The target was an SCP2 domain-containing protein from Betaproteobacteria.

Target sequence: MKKTTTKKVAGEETGVPAQLKALFRSFSKLAEQAGEGRPLLRGLRVAHDPTADRFVVVHAGSRVEFVLTITGDSATRHAEVECRAMDTAGATEASPIASFQFDERGVITESTVSELANEKVDITSGAWSVVAAVLWKNMHAQV

Starting binder sequence: QRERERKRELSKAFDKAFRFFFKIYKKIKENIDENDSESEEIIDLLEEYLDILFELFRELLKQ

In silico complex, binder last:
């Protein structure tokens, strides 16, 4: 076993993977703020899981899990986020209701919801747009 | 039975309306002039319309 894993001791994570995780956390914080002082998504809450790269958005009885996966090699490194409907017991659907990818600048480069292309996950307007679209997809998927 | 078919038809109409207003909302937000109070009023109206669509669709799902 090489000592490479010990060189990446907690707190020494740097580069694009660390930046992508920071962007995801910024996104979750902005999503939590989405309901403040505005009518759209009023009462939205976010439940964080600090031991996993995920959070759960709760709005009007709907629960949607957002899970981060960092993928690609050093030349193609990006974040992939899968959004899954969640029931009251915490179980998630096998198929995501939406998914999107963002790069190291926080820009959405690919999305199953085409209206999300070019949104930035680390600014308020982008985070709101993503959450609104995903919650809409979740409600529509229940039909 | 017939209620489910009606729900599917209404759901498609709601989806079209949401996507239409959502595109307008994003376009205006991307081009908003911070010194233009009329644009801010339009943004507020669009957010209200989207919120109404959420509520109406949620009520549809309860049926």
């Amino acid at each position: 076993m090489k000592k490479t894993t010990t060189k990446k001791v907690a707190g020494e994570e740097t580069g694009v993977p660390a930046q992508l995780k920071a962007l995801f956390r910024s996104f979750s914080k902005l999503a939590e703020q989405a309901g403040e002082g505005r009518p759209l998504l009023r009462g939205l809450r976010v439940a964080h899981d600090p031991t996993a790269d995920r959070f759960v958005v709760v709005h009007a009885g709907s629960r949607v899990e957002f899970v981060l996966t960092i993928t690609g090699d050093s030349a193609t490194r990006h974040a992939e986020v899968e959004c899954r409907a969640m029931d009251t017991a915490g179980a998630t659907e096998a198929s995501p209701i939406a998914s999107f990818q963002f790069d190291e600048r926080g820009v959405i480069t690919e999305s199953t919801v085409s209206e999300l292309a070019n949104e930035k996950v680390d600014i308020t307007s982008g985070a709101w747009s993503v959450v609104a679209a995903v919650l809409w997809k979740n409600m529509h998927a229940q039909v | 039975q017939r209620e489910r078919e009606r729900k599917r038809e209404l759901s498609k109409a709601f989806d079209k309306a949401f996507r239409f207003f959502f595109k307008i909302y994003k376009k205006i937000k991307e081009n908003i002039d911070e010194n233009d109070s009329e644009s801010e009023e339009i943004i507020d109206l669009l957010e209200e319309y989207l919120d109404i669509l959420f509520e109406l669709f949620r009520e549809l799902l309860k049926q």

Binding was never measured, and all structures and outcomes described here are computed predictions.

## Trial 1: K26Y

K26Y was predicted to weaken binding greatly. Lys26, in the binder's first helix, had formed a salt bridge with target Glu119, hydrogen-bonded to the backbone of Glu115 and packed against both. Tyrosine cannot supply a positive charge to this acidic patch, a likely reason for the loss, although the variant could not be placed reliably enough to read its contacts. Lys26 was retained.

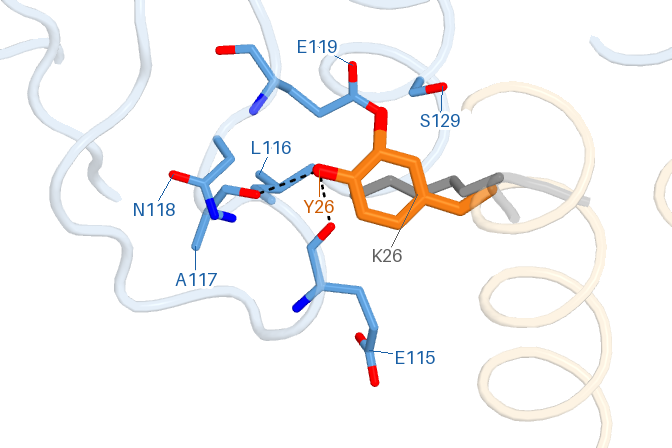
K26Y near target Glu115 and Glu119, with the old side chain in gray, the new one in orange and target residues in blue. The close-ups each come from a single predicted structure, whose polar contacts are dashed; the description keeps to bonds found in a majority of the models.

## Trial 2: K29N

K29N was computed to be favorable. Lysine and asparagine both packed against target Ser125 from the first helix. Elsewhere, binder Glu47 gained contact with target Pro39, while binder Phe54 lost contact with Leu41. These shifts did not clearly explain the improvement. The variant became the parent sequence.

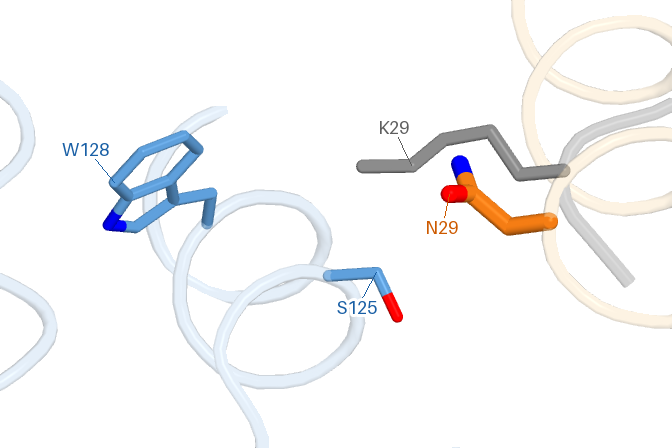
K29N beside target Ser125 and Trp128.

## Trial 3: D51F+F54Y

The predicted effect of D51F+F54Y, in the second helix, was negative. Phe51 kept the aspartate's contact with target Pro39 and added Leu40. Tyr54 preserved most of the phenylalanine's packing, on Leu40, Leu135, Trp136 and Met139, and hydrogen-bonded to the backbone of Ala132 and Trp136. However, binder Glu47 lost Pro39 and Leu40, and Asn29 lost Ser125. The added bulk may have displaced neighboring contacts, or a hydroxyl may have suited this greasy site poorly. Neither substitution was kept.

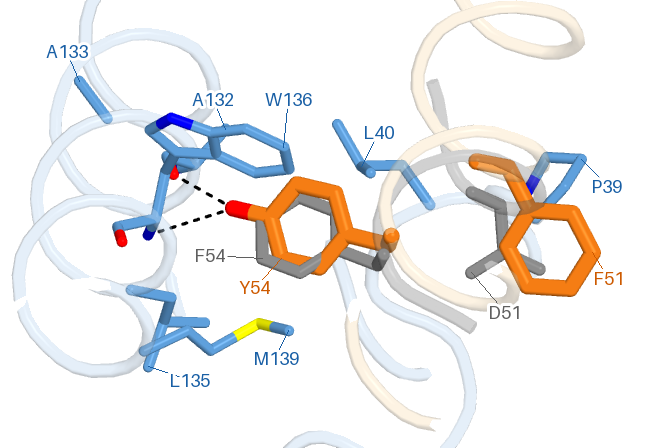
D51F+F54Y with target Pro39, Leu40, Ala132, Leu135, Trp136 and Met139.

## Trial 4: D15E

D15E was predicted to destabilize the complex severely. Asp15, in the first helix, had hydrogen-bonded to target Trp136 and packed against His140. Glutamate traded both for a salt bridge with Lys137, and several contacts elsewhere disappeared, including that of binder Asp44 with target Arg38. Since the charge was unchanged, the extra methylene probably carried the carboxylate past its best position. Asp15 stayed.

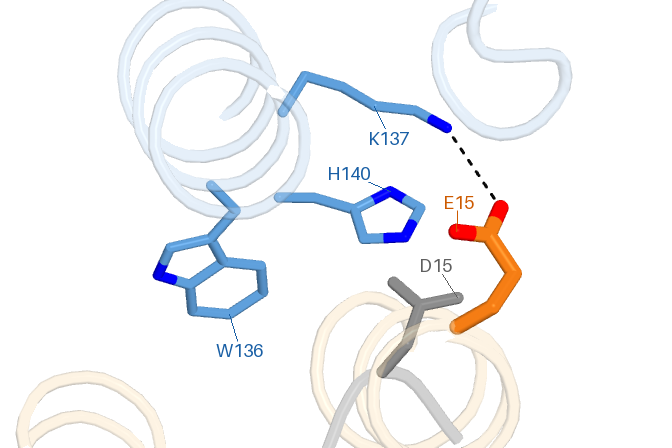
D15E near target Trp136, Lys137 and His140.

## Trial 5: D33E

D33E left predicted binding essentially unchanged. Position 33 lay in a binder loop, where neither residue made lasting contact with the target. Lengthening an acid presumably mattered little here because it had no partner to stay aligned with. The substitution was not adopted.

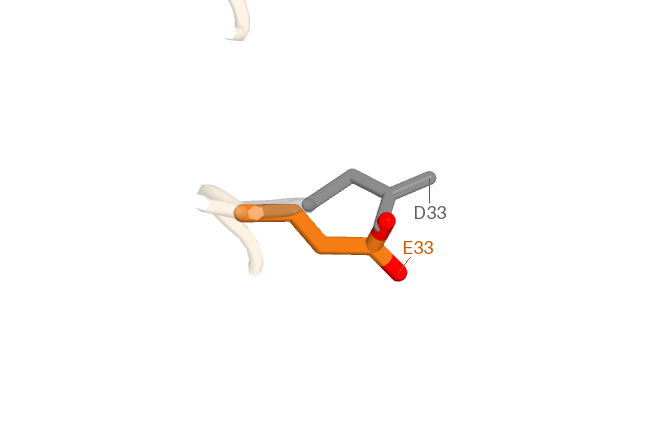
D33E, with no target residue close enough to be drawn.

## Trial 6: K26H+R58Y

K26H+R58Y was computed to be highly unfavorable. His26 hydrogen-bonded to target Glu119 and the Glu115 backbone but, being mostly uncharged, did not reproduce the salt bridge. In the second helix, Tyr58 kept the arginine's packing on target Ala60 and Met139 and added packing and a hydrogen bond with His59. Losing the charge at 26 was a plausible cause, in line with the first trial, though R58Y could have contributed. Both were discarded.

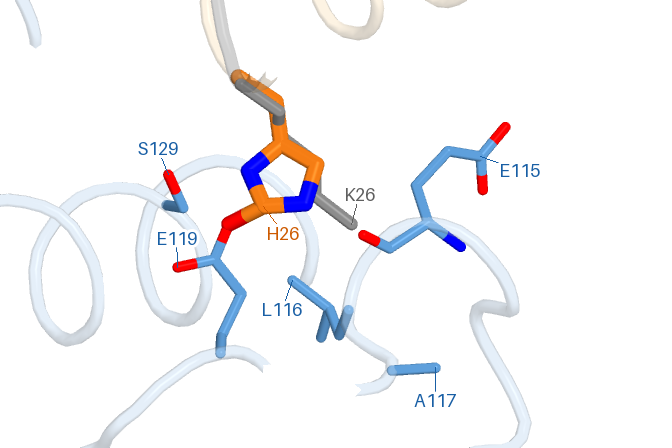
K26H beside target Glu115 and Glu119.

## Trial 7: K23Q+E47M

K23Q+E47M was predicted to weaken binding. Gln23, in the first helix, packed against target Glu115, which the lysine had only grazed. Met47, in the second, lay against Arg38 and Trp128 but gave up the glutamate's salt bridge with Arg38 and its packing on Pro39 and Leu40. Nonpolar contact may have been a poor exchange for that charge pair, although the two substitutions were not separated. The parent sequence was retained.

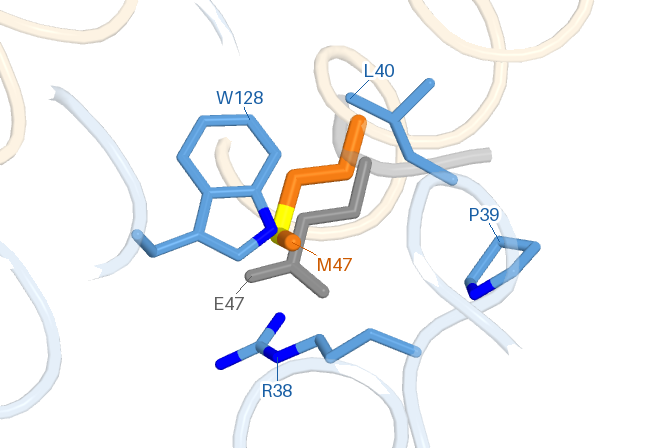
E47M near target Arg38, Pro39, Leu40 and Trp128.

## Trial 8: F14L+K26Y

For F14L+K26Y, the predicted effect was strongly negative. Leu14, in the first helix, packed on target Trp136 as the phenylalanine had. Tyr26 touched Glu119 and hydrogen-bonded to the Ala117 backbone, but lost the salt bridge and the contacts with Glu115. K26Y alone had already been very damaging in the starting design, so it could account for this result, leaving the effect of F14L unknown. Neither was carried forward.

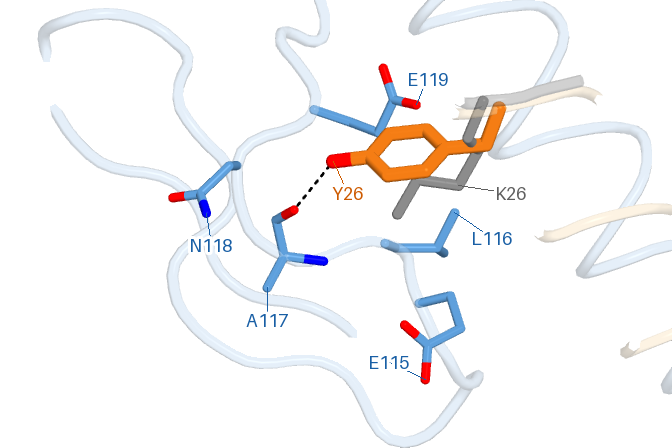
K26Y with target Glu115, Ala117 and Glu119.

## Trial 9: S11A+F57M

S11A+F57M was predicted to stabilize the complex substantially. Ala11, in the first helix, still packed on target Val143 but lacked the serine's hydrogen bond to His140. Met57, in the second, kept the phenylalanine's contacts with Trp136, Met139 and His140 while losing Val143. Elsewhere, binder Asp51 gained target Leu40, while the Asp44 salt bridge with Arg38 and the Phe54 contact with Ala132 were lost.

The gain therefore did not come from a larger set of contacts. Alanine favors helices, and flexible methionine may have fitted the target helix more comfortably than a rigid ring, but neither was tried alone. Both entered the parent sequence alongside K29N.

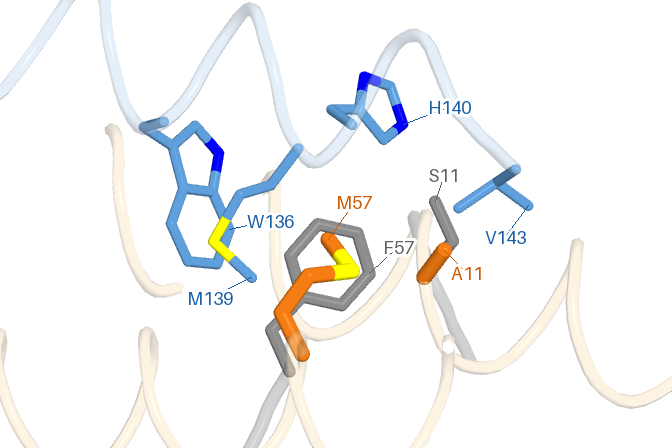
S11A+F57M against target Trp136, Met139, His140 and Val143.

## Trial 10: Y25F

Y25F was computed to be about neutral. From the first helix, Tyr25 had brushed target Arg38, Trp128 and Ser129. Phenylalanine packed more definitely on Trp128, while binder Asn29 lost Ser125 and Glu47 lost Leu40. The hydroxyl appeared dispensable, but removing it offered no net gain, and Tyr25 remained.

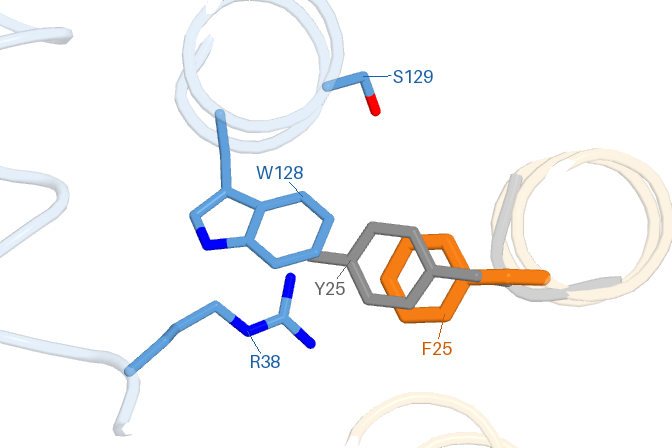
Y25F near target Arg38, Trp128 and Ser129.

## Trial 11: F18L+R19H

F18L+R19H was predicted to weaken binding sharply. In the first helix of the parent sequence, Phe18 packed on target Trp136 and Arg19 lightly touched Glu115, its salt-bridge partner in the starting design. The variant had no dependable modelled position, so its contacts could not explain the result. It removed both an aromatic ring and a positive charge near the acidic patch, and was set aside.

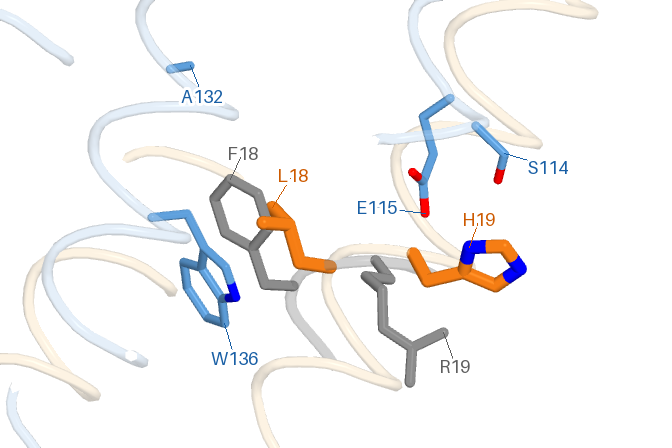
F18L+R19H with target Glu115, Ala132 and Trp136.

## Trial 12: D51N

The predicted effect of D51N was negligible. Asp51 had packed on target Leu40, whereas asparagine only skimmed Pro39, Leu40 and Leu41. Among other small shifts, binder Asp44 regained its salt bridge with target Arg38. A negative charge at 51 seemed unnecessary beside this nonpolar loop segment, but the parent sequence kept it.

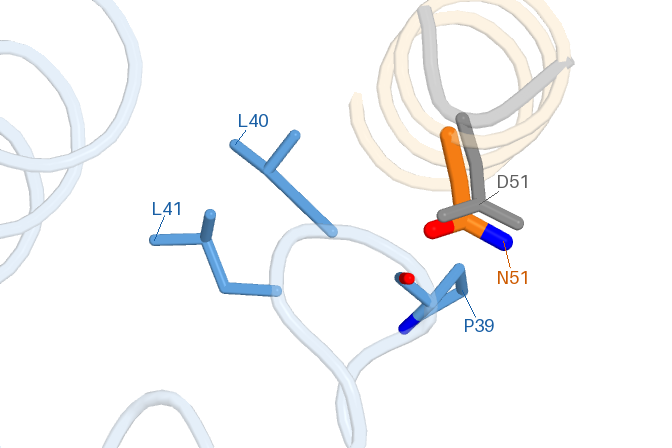
D51N beside target Pro39, Leu40 and Leu41.

## Trial 13: K12H

K12H was predicted neither to stabilize nor to destabilize the complex. Neither side chain at this first-helix position engaged the target consistently, which probably explained the tolerance. Binder Glu47 lost its packing on target Arg38 without evident cost. The substitution was not kept.

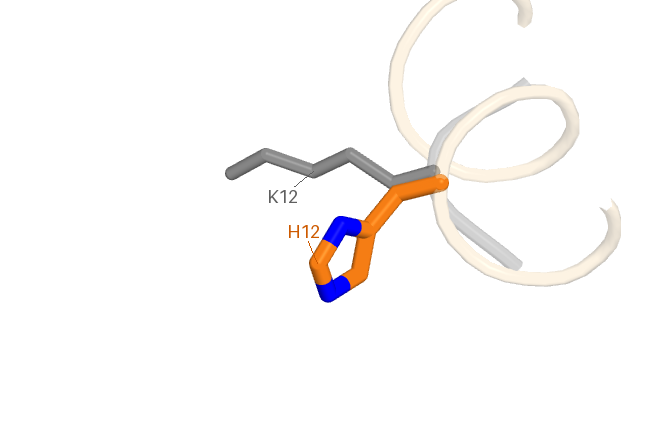
K12H, with no target residue near enough to be shown.

## Trial 14: R8N

R8N made little difference to predicted binding. Arg8, early in the first helix, had packed on target Val143, which the shorter asparagine hardly reached. Binder Arg58 also lost contact with target Ala60. These peripheral contacts apparently contributed little, and the parent sequence was unchanged.

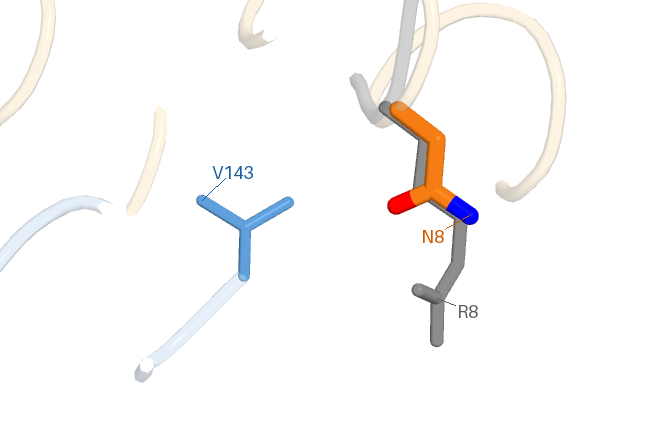
R8N next to target Val143.

## Trial 15: K12D+L61I

K12D+L61I was computed to be neither favorable nor unfavorable. Asp12 formed a hydrogen bond with target His140, where lysine had had no lasting partner. Ile61, near the end of the second helix, kept the leucine's packing on Met139 and Gln142 but lost Val143. The changes may have been individually minor or may have cancelled, and neither was adopted.

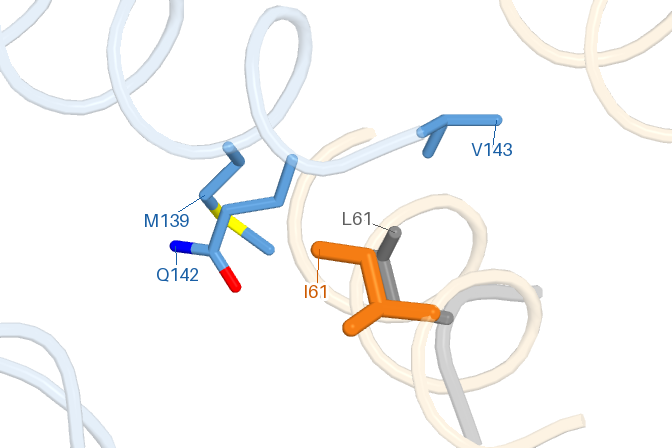
L61I near target Met139, Gln142 and Val143.

## Trial 16: F18A+K23Y

F18A+K23Y had no appreciable predicted effect. Ala18 still touched target Trp136, while Tyr23 made only glancing contact with Glu115, against which the lysine had packed. Binder Phe22 lost target Ser129 but gained Ala132 and Trp136, perhaps compensating for the missing ring. A large side chain at 18 was thus not essential in this context. That cast suspicion on R19H in trial 11, although leucine could have behaved differently from alanine. The pair was not carried forward.

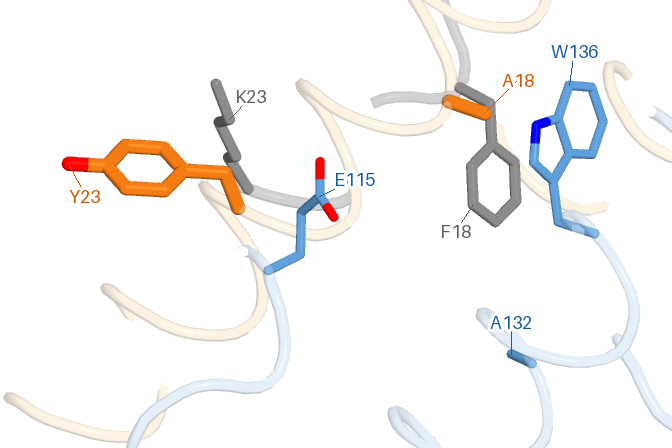
F18A+K23Y with target Glu115, Ala132 and Trp136.

## What the predictions favored

The best design combined S11A+K29N+F57M. It was predicted to bind far more strongly than the starting design, with a confidently modelled interface.

Final binder sequence: QRERERKRELAKAFDKAFRFFFKIYKKINENIDENDSESEEIIDLLEEYLDILFELMRELLKQ

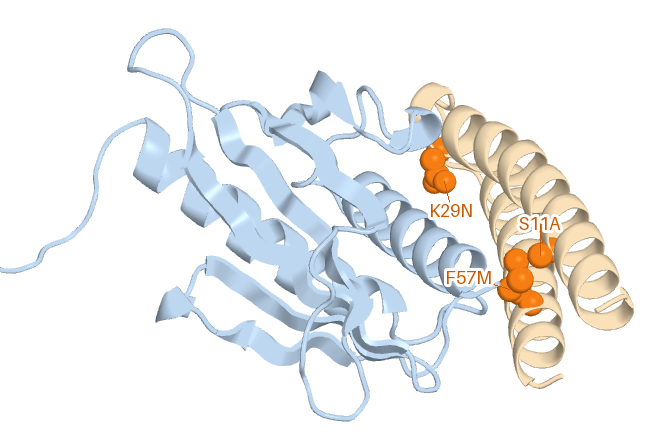
The final complex, with the target in pale blue, the binder in pale orange and side chains that differ from the start as orange spheres.

The predictions favored a nonpolar core against the target helix bearing Trp136 and Met139. Binder Phe14, Phe18, Leu53, Phe54 and Met57 gathered around Trp136, with Phe22 and Leu61 extending the surface. Small Ala11 and flexible Met57 were favored as a pair, and Asn29 was preferred to lysine beside target Ser125.

Around this core, the predictions favored well-placed polar side chains: positively charged Lys26 for target Glu115 and Glu119, and short, acidic Asp15 for Trp136 and His140. Less certainly, since each was changed only within a pair, they supported acidic Glu47 opposite target Arg38 and basic Arg19 near Glu115. Binder positions 8, 12, 25 and 33 tolerated the substitutions tried, as did 51 with asparagine.

The changes to avoid were a ring in place of Lys26, a longer acid at 15, and added bulk at 51 and 54 together. New hydrogen bonds or salt bridges did not guarantee better predicted binding, especially when they came at the expense of existing ones.